# Mutating a minibinder against a DUF6292 protein

The target is a DUF6292 domain-containing protein from Pseudonocardiaceae.

Target sequence: MPVRHPHTRDAVWGHLAEVTEALGVGLESCTVDHDSPISAYVALDERLPTHPERDVALLWDEIHGWAVAIETHSGEDLIVLRYLGGETATPRPAQVARFVTAVREDDHSVGQLTPPDFGVLPALNE

Starting binder: GLTEEELRERARRITERFIEKYRDNGGVLPESAKQQLRNLVDEMTVEELREMVGIAADEEFDRDAYLRVHRLLRRVYRRLRQ

Co-folded model of the target and the binder:
Amino acid sequence: MPVRHPHTRDAVWGHLAEVTEALGVGLESCTVDHDSPISAYVALDERLPTHPERDVALLWDEIHGWAVAIETHSGEDLIVLRYLGGETATPRPAQVARFVTAVREDDHSVGQLTPPDFGVLPALNE
Amino acid sequence: GLTEEELRERARRITERFIEKYRDNGGVLPESAKQQLRNLVDEMTVEELREMVGIAADEEFDRDAYLRVHRLLRRVYRRLRQ
């Protein structure tokens, strides 16, 4: 059985760079945690009309892909509003940008409420 | 409890640990961005300082602490822009 390679830190940062460029935010708004599963956080500057008092973030992880979330008033927790879904955890940046726009416009034809499962193998022994 | 100055000194150390972990996770911060983060600590309220120290009380500085420190620093930044 062939061994699948997990996402590398460089590959994740590369994808983030493309997505953030499409969104018009800088990499300083992003963080990556390389512990398994690899995950990322992107702080967005604009709030959602549906949650005008909450800060907004994009979340990514290799199992569930992209999601839009709001932060609680203290910033200690995140509540996922919608997952992008689709066929891959790393879609083209334009797809992520369209997803963010759809969430901002309250357009429910893009994304899904339930988390996807992209079937990424867990981190293998190191 | 800790004085405000003691809290700020701890928050400065936590911010340096955040910067180090960011690099360990493969990120690159320009020197200007690092300095911006440090300047935020100088402008934090006592409540924000207590929050940061509380997040990172554990010596391990795990994934949760790292992400929560980032969110706090972004919140302070947004406050100061207003």

Nothing here has been measured; every structure and every effect on binding is a computed prediction.

## Round 1: R75K

The starting binder is our first template, the running best against which mutations are judged. It has no reliably modelled position on the target, so R75, in its fourth helix, has no assignable partners. With lysine there, predicted binding is reduced. The variant keeps the positive charge but cannot be placed either, so contacts offer no explanation.

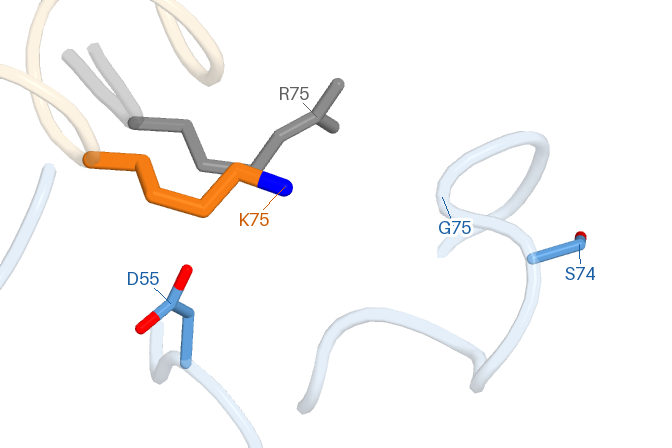
Binder mutation R75K, with the old side chain in gray, the new one in orange, and target residues D55, S74 and G75 in blue. These views use one predicted model apiece and draw its polar contacts as dashes; the text counts only contacts that most of the models share.

## Round 2: Y77Q

Also in binder helix 4, the aromatic Y77 becomes a smaller, polar glutamine. Predicted affinity decreases, and the tyrosine stays. With the docking still uncertain, we cannot tell whether the ring matters to the interface or to the binder's own fold.

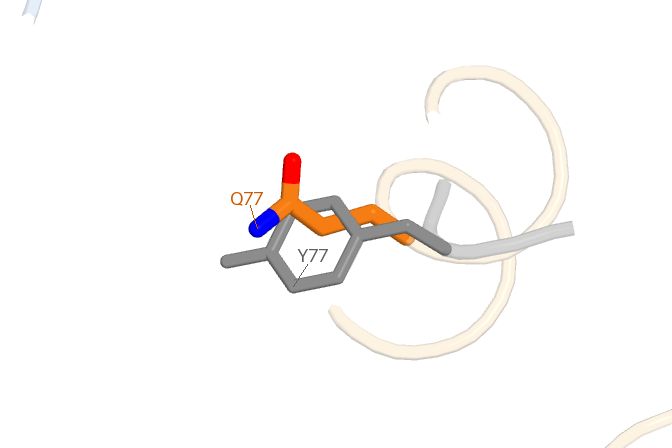
Binder mutation Y77Q, with no target residue near enough to be drawn.

## Round 3: R78S

Serine replaces R78 in helix 4 of the binder, trading a long cationic side chain for a short hydroxyl-bearing one. The variant is predicted to bind worse and is dropped. Serine is a poorer helix former, which might contribute, but neither model defines an interface we can trust.

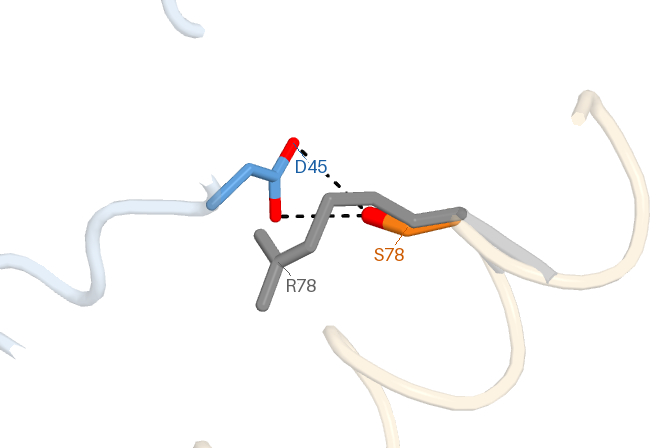
R78S beside target D45, with the old binder superimposed on the new pose.

## Round 4: R63Y/R68H

Two arginines of binder helix 4, neither with established partners, give way to tyrosine and histidine. Together the mutations are predicted to weaken binding, so the template stands. The complex remains ill defined, and the two effects cannot be separated.

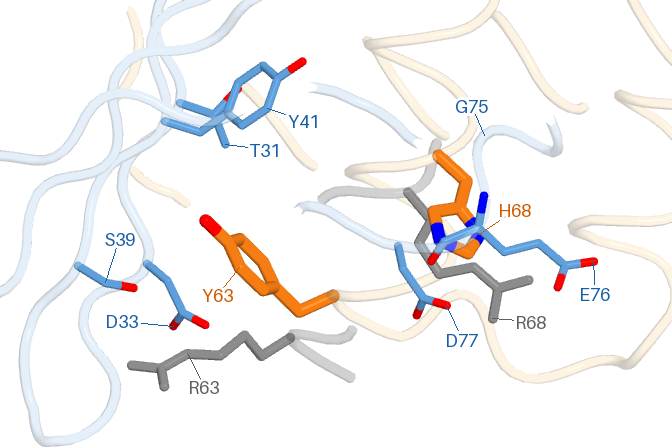
R63Y/R68H, with target residues including T31, D33, Y41 and E76.

## Round 5: R63H

Binder R63 now changes alone, to a shorter histidine that is mostly uncharged at neutral pH. Predicted binding is reduced, and arginine is retained. Losing the charge may be the cost, though there is no dependable binding geometry to check that against.

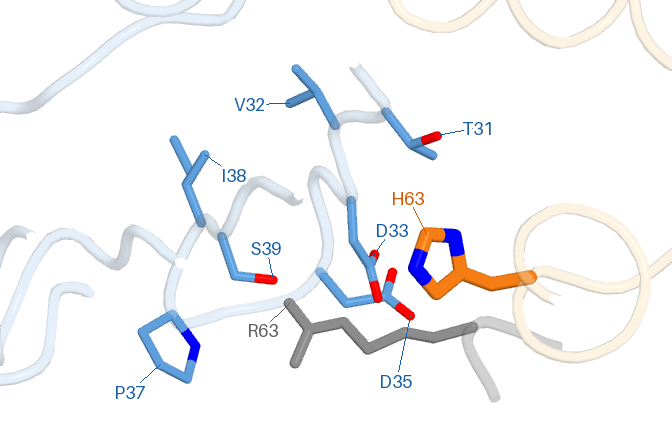
R63H, with target residues including T31, D33 and D35.

## Round 6: Y66V

The binder's Y66, again in helix 4, becomes a small, β-branched valine. This design is predicted to bind worse and is set aside. Its placement is as doubtful as the template's, so lost aromatic surface and valine's low helix propensity are only possible reasons.

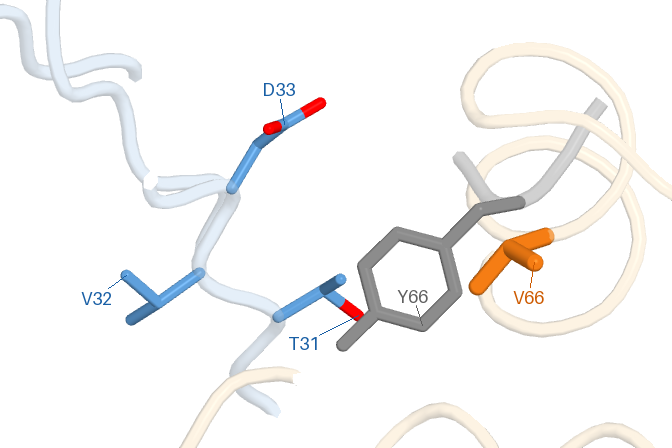
Y66V, with target residues T31, V32 and D33.

## Round 7: G27F/R63Q

Phenylalanine replaces G27 in a binder loop, while R63 becomes a neutral glutamine. Predicted affinity decreases, and neither mutation is kept. No credible docking emerges, and the penalty could come from the bulkier loop, the missing charge or both.

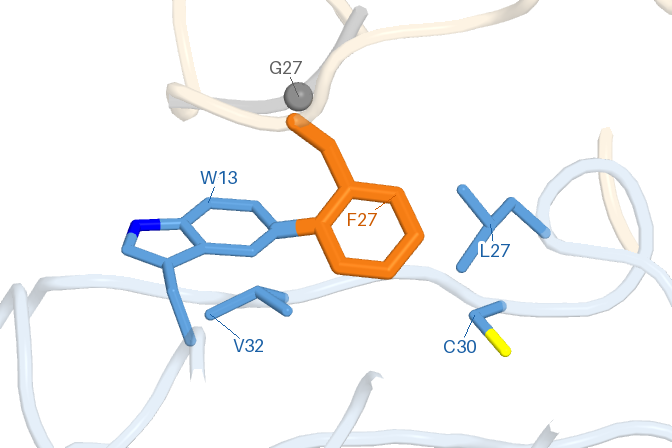
G27F, with target residues W13, L27, C30 and V32.

## Round 8: D24F/L67Q

The binder's acidic D24, in helix 1, turns aromatic, and its hydrophobic L67, in helix 4, turns polar. The pair is predicted to weaken binding, leaving the starting sequence as the template. Neither model is certain enough to trace the loss to a contact.

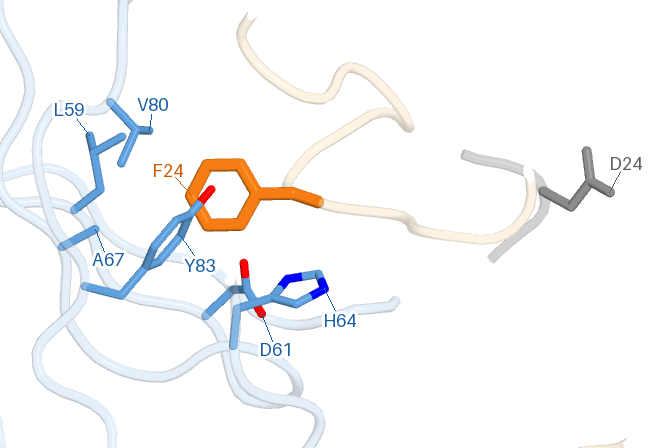
D24F, with the old binder superimposed on the new pose and target residues including L59, D61, H64 and Y83.

## Round 9: R74M

In binder helix 4, R74, which has no assignable contacts, becomes a flexible, nonpolar methionine. Predicted binding is greatly improved, and this variant becomes the template.

The binder now takes up a well-defined position, with M74 resting against target E28, S29 and A43. Methionine can mould itself to an alanine methyl and the aliphatic parts of polar residues. Arginine in the same spot would probably have to bury its charge in part, which may have kept the helix from seating.

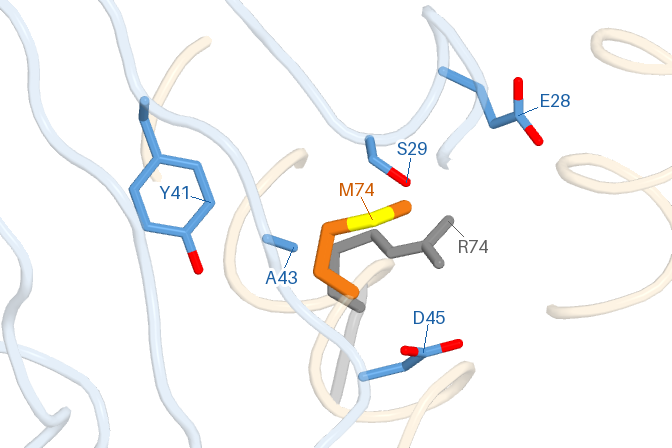
R74M, with target residues E28, S29, Y41, A43 and D45.

## Round 10: N25E/R63K

In the new template, N25 of helix 1 hydrogen-bonds through its backbone to target W13 and H34 and also leans on H34. Binder R63 lies against target D33 and D35 and forms salt bridges with both. With glutamate and lysine in their places, predicted affinity increases, and both mutations are carried forward.

E25 keeps the asparagine's contacts, as one might expect where the backbone does the hydrogen bonding. K63 preserves the salt bridges but packs only against D33. Elsewhere, binder L67 meets target T31, and binder R75 gains a hydrogen bond to the backbone of target S74. Helix 4 may be settling more favorably, but we cannot credit either mutation alone.

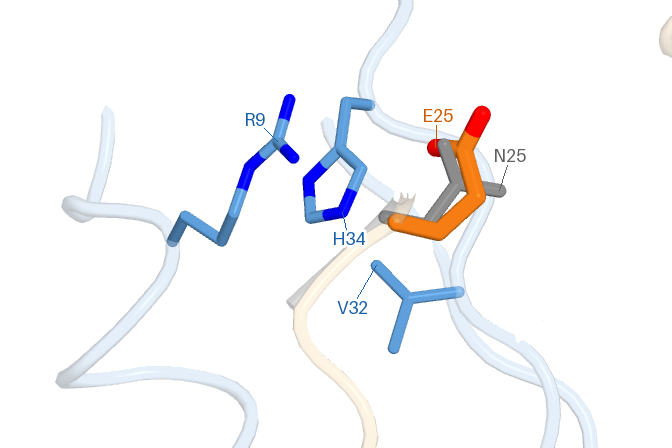
N25E, with target residues R9, V32 and H34.

## Round 11: R78K

Lysine replaces binder R78. On the target, this arginine forms salt bridges with D55 and E71, hydrogen-bonds to Y41 and the backbone of L44 and V56, and lies against A43 and D55. The variant is predicted to bind worse, so the template keeps R78.

K78 still reaches E71 and the L44 backbone and touches target D45 and D55, but the D55 salt bridge and the bonds to Y41 and V56 are gone. Binder L67, R75 and R81 also lose their contacts with target D33, S74 and D45, respectively. Charge alone seems insufficient: an amine cannot span the acceptors that a broad, planar guanidinium can.

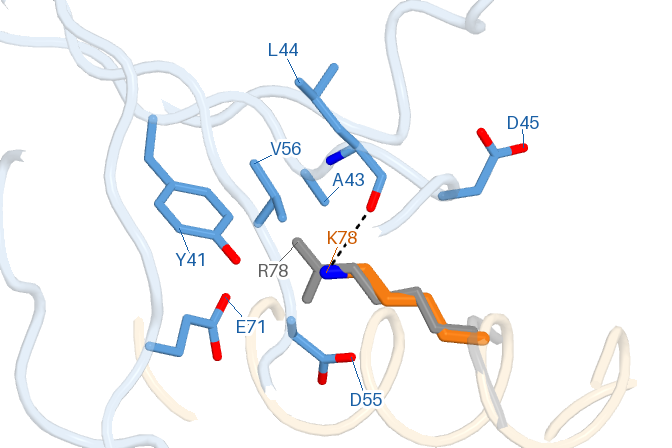
R78K, with target residues including Y41, L44, D55, V56 and E71.

## Round 12: R71K/R78M

Binder R71, which lies against target Y41 and L78, becomes lysine, and binder R78, the partner of target D55 and E71, becomes methionine. Predicted affinity decreases sharply, and the pair is discarded. The binder no longer docks convincingly. Methionine cannot supply the arginine's polar network, which is a plausible cause, although R71K may contribute.

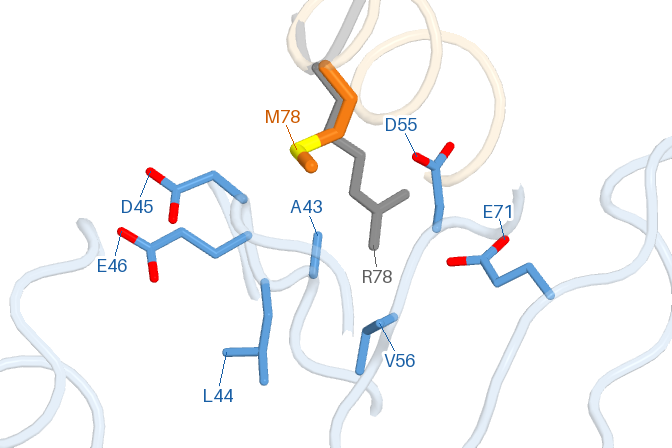
R78M, with the variant overlaid on the template's pose and target residues including L44, D55, V56 and E71.

## Round 13: G26S/L29F

Both mutations enlarge residues in the loop after binder helix 1, where G26 only grazes target R9 and W13, and L29 rests on target E28. The combination is predicted to weaken binding severely and is not adopted. The variant's position becomes uncertain, leaving no new contacts to read. The loop may need glycine's backbone freedom, or it may lack room for phenylalanine.

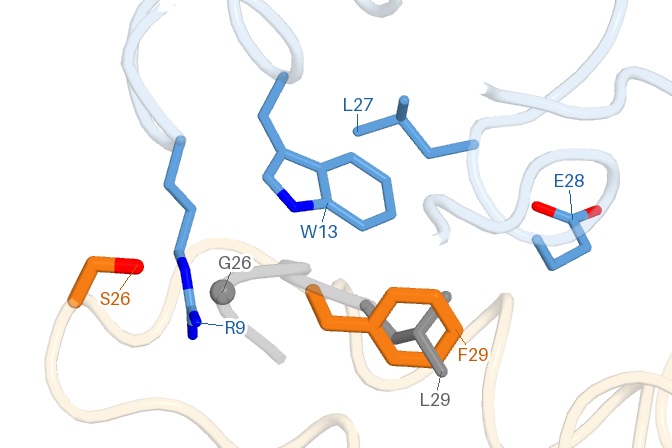
G26S/L29F, with the variant overlaid on the template's pose and target residues R9, W13, L27 and E28.

## Round 14: G26F/R78V

Binder G26, at the edge of target R9 and W13, becomes phenylalanine, while valine replaces the R78 that bridges target D55 and E71. Predicted binding is greatly reduced, and the template stands. A defined binding mode is lost again. Valine has neither the reach nor the charge for those carboxylates, but the loop mutation could be costly too.

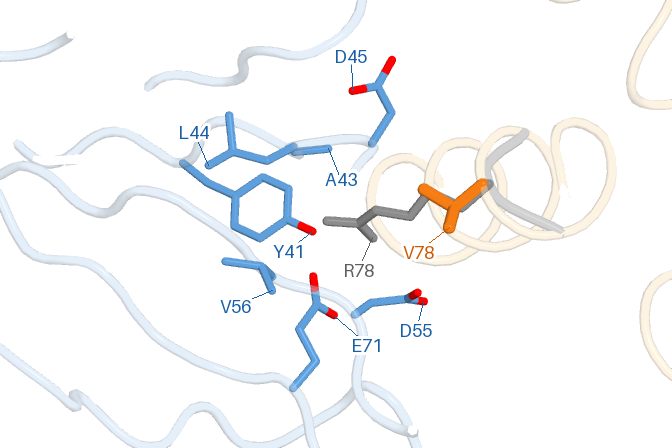
R78V, with the variant overlaid on the template's pose and target residues including Y41, A43, D55 and E71.

## Round 15: Y22N/R75Q

Y22, in binder helix 1, packs against target W13 and hydrogen-bonds to the target backbone at L27 and C30. Binder R75 bonds to the backbone of target S74. With asparagine and glutamine substituted, predicted binding is essentially unchanged, and the template is retained.

Q75 keeps the S74 bond, so that contact evidently needs no charge. N22 loses the tyrosine's hydrogen bonds and merely brushes W13 and C30. Meanwhile, binder L29 and L37 pick up packing with target L27 and E28, respectively, and binder L67 leaves target D33. Gains and losses may roughly cancel.

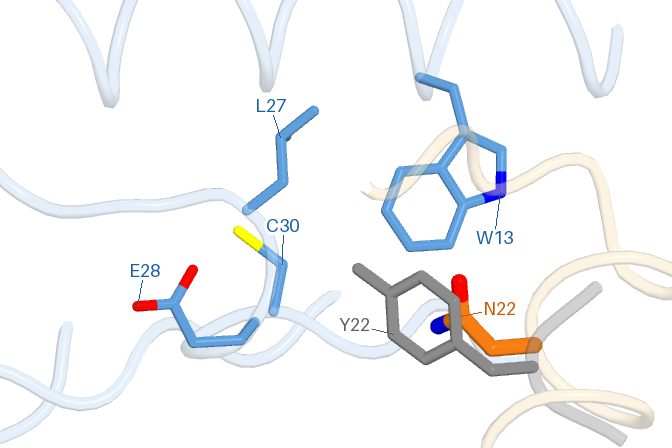
Y22N, with target residues W13, L27, E28 and C30.

## Round 16: Q36R

Arginine replaces Q36 in binder helix 2, where the glutamine makes only glancing contact with target E28. The mutation is predicted to strengthen binding and joins the template.

R36 forms a salt bridge with E28, and the neighboring binder L37 now packs against the same glutamate, while binder L67 loses touch with target D33. Those two leucine changes also appear in round 15 without a net gain, so the new ion pair is the likelier source of the benefit.

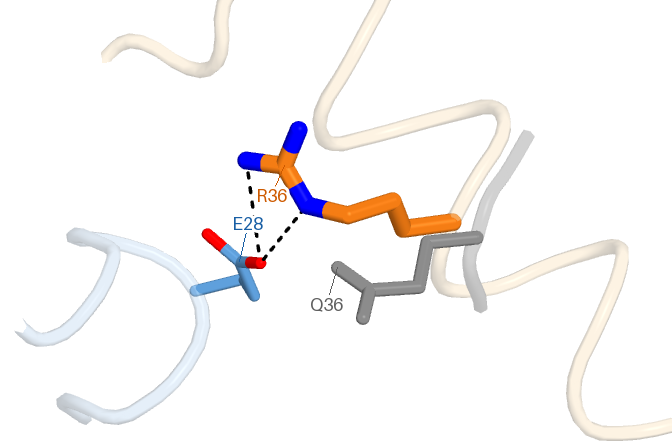
Q36R, with target residue E28.

## Round 17: R78E

Glutamate reverses the charge of binder R78, which pairs with target D55 and E71 and bonds to Y41 and the nearby target backbone. The variant is predicted to bind far worse and is rejected. It cannot be placed with any assurance. A carboxylate would presumably repel the two acids, and it cannot donate the hydrogen bonds that arginine does.

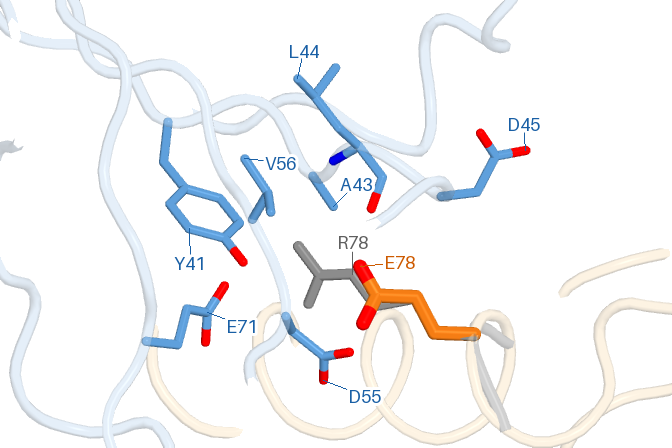
R78E, with the variant overlaid on the template's pose and target residues including Y41, D45, D55 and E71.

## The final design and what the target wants

The best design is the template from round 16. It carries N25E/Q36R/R63K/R74M and is predicted to bind far better than the starting binder, with a confidently modelled interface.

Final binder: GLTEEELRERARRITERFIEKYRDEGGVLPESAKQRLRNLVDEMTVEELREMVGIAADEEFDKDAYLRVHRLLMRVYRRLRQ

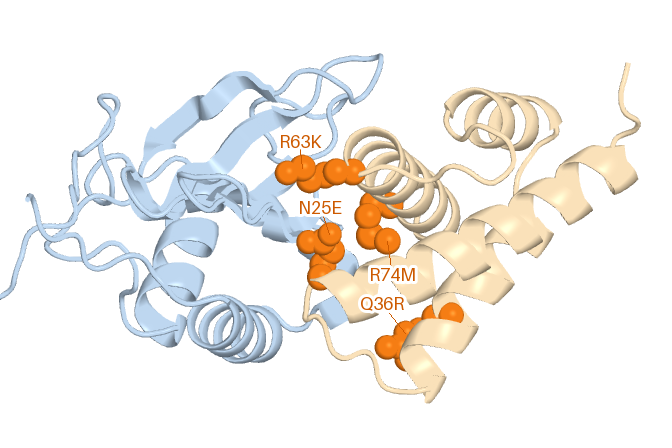
The whole final complex, with the target in pale blue, the binder in pale orange, and side chains that differ from the start as orange spheres.

The predictions favor a binder whose helix 4 combines nonpolar packing with positive charges aimed at the target's acids. The clearest preferences are methionine over arginine at 74, against target E28, S29 and A43, and arginine at 78, engaging target D55, E71, Y41 and nearby backbone. Binder K63 pairs with target D33 and D35, and binder R81 with target D45. Along the same helix, Y66 and L67 cover target T31, H70 and R71 meet target Y41, and Y77 rests on target D45.

Outside that helix, the models favor arginine at binder position 36, reaching target E28, around which binder L29, A33 and L37 pack. Binder positions 24 and 25 contribute backbone hydrogen bonds, between them reaching target R9, W13 and H34. Binder Y22 also contacts the target but appears replaceable, at least alongside R75Q.

The predictions argue against replacing binder R78, even with lysine and especially with an acid. Enlarging binder G26 or L29 also looks risky, although those positions are only ever changed in double mutants.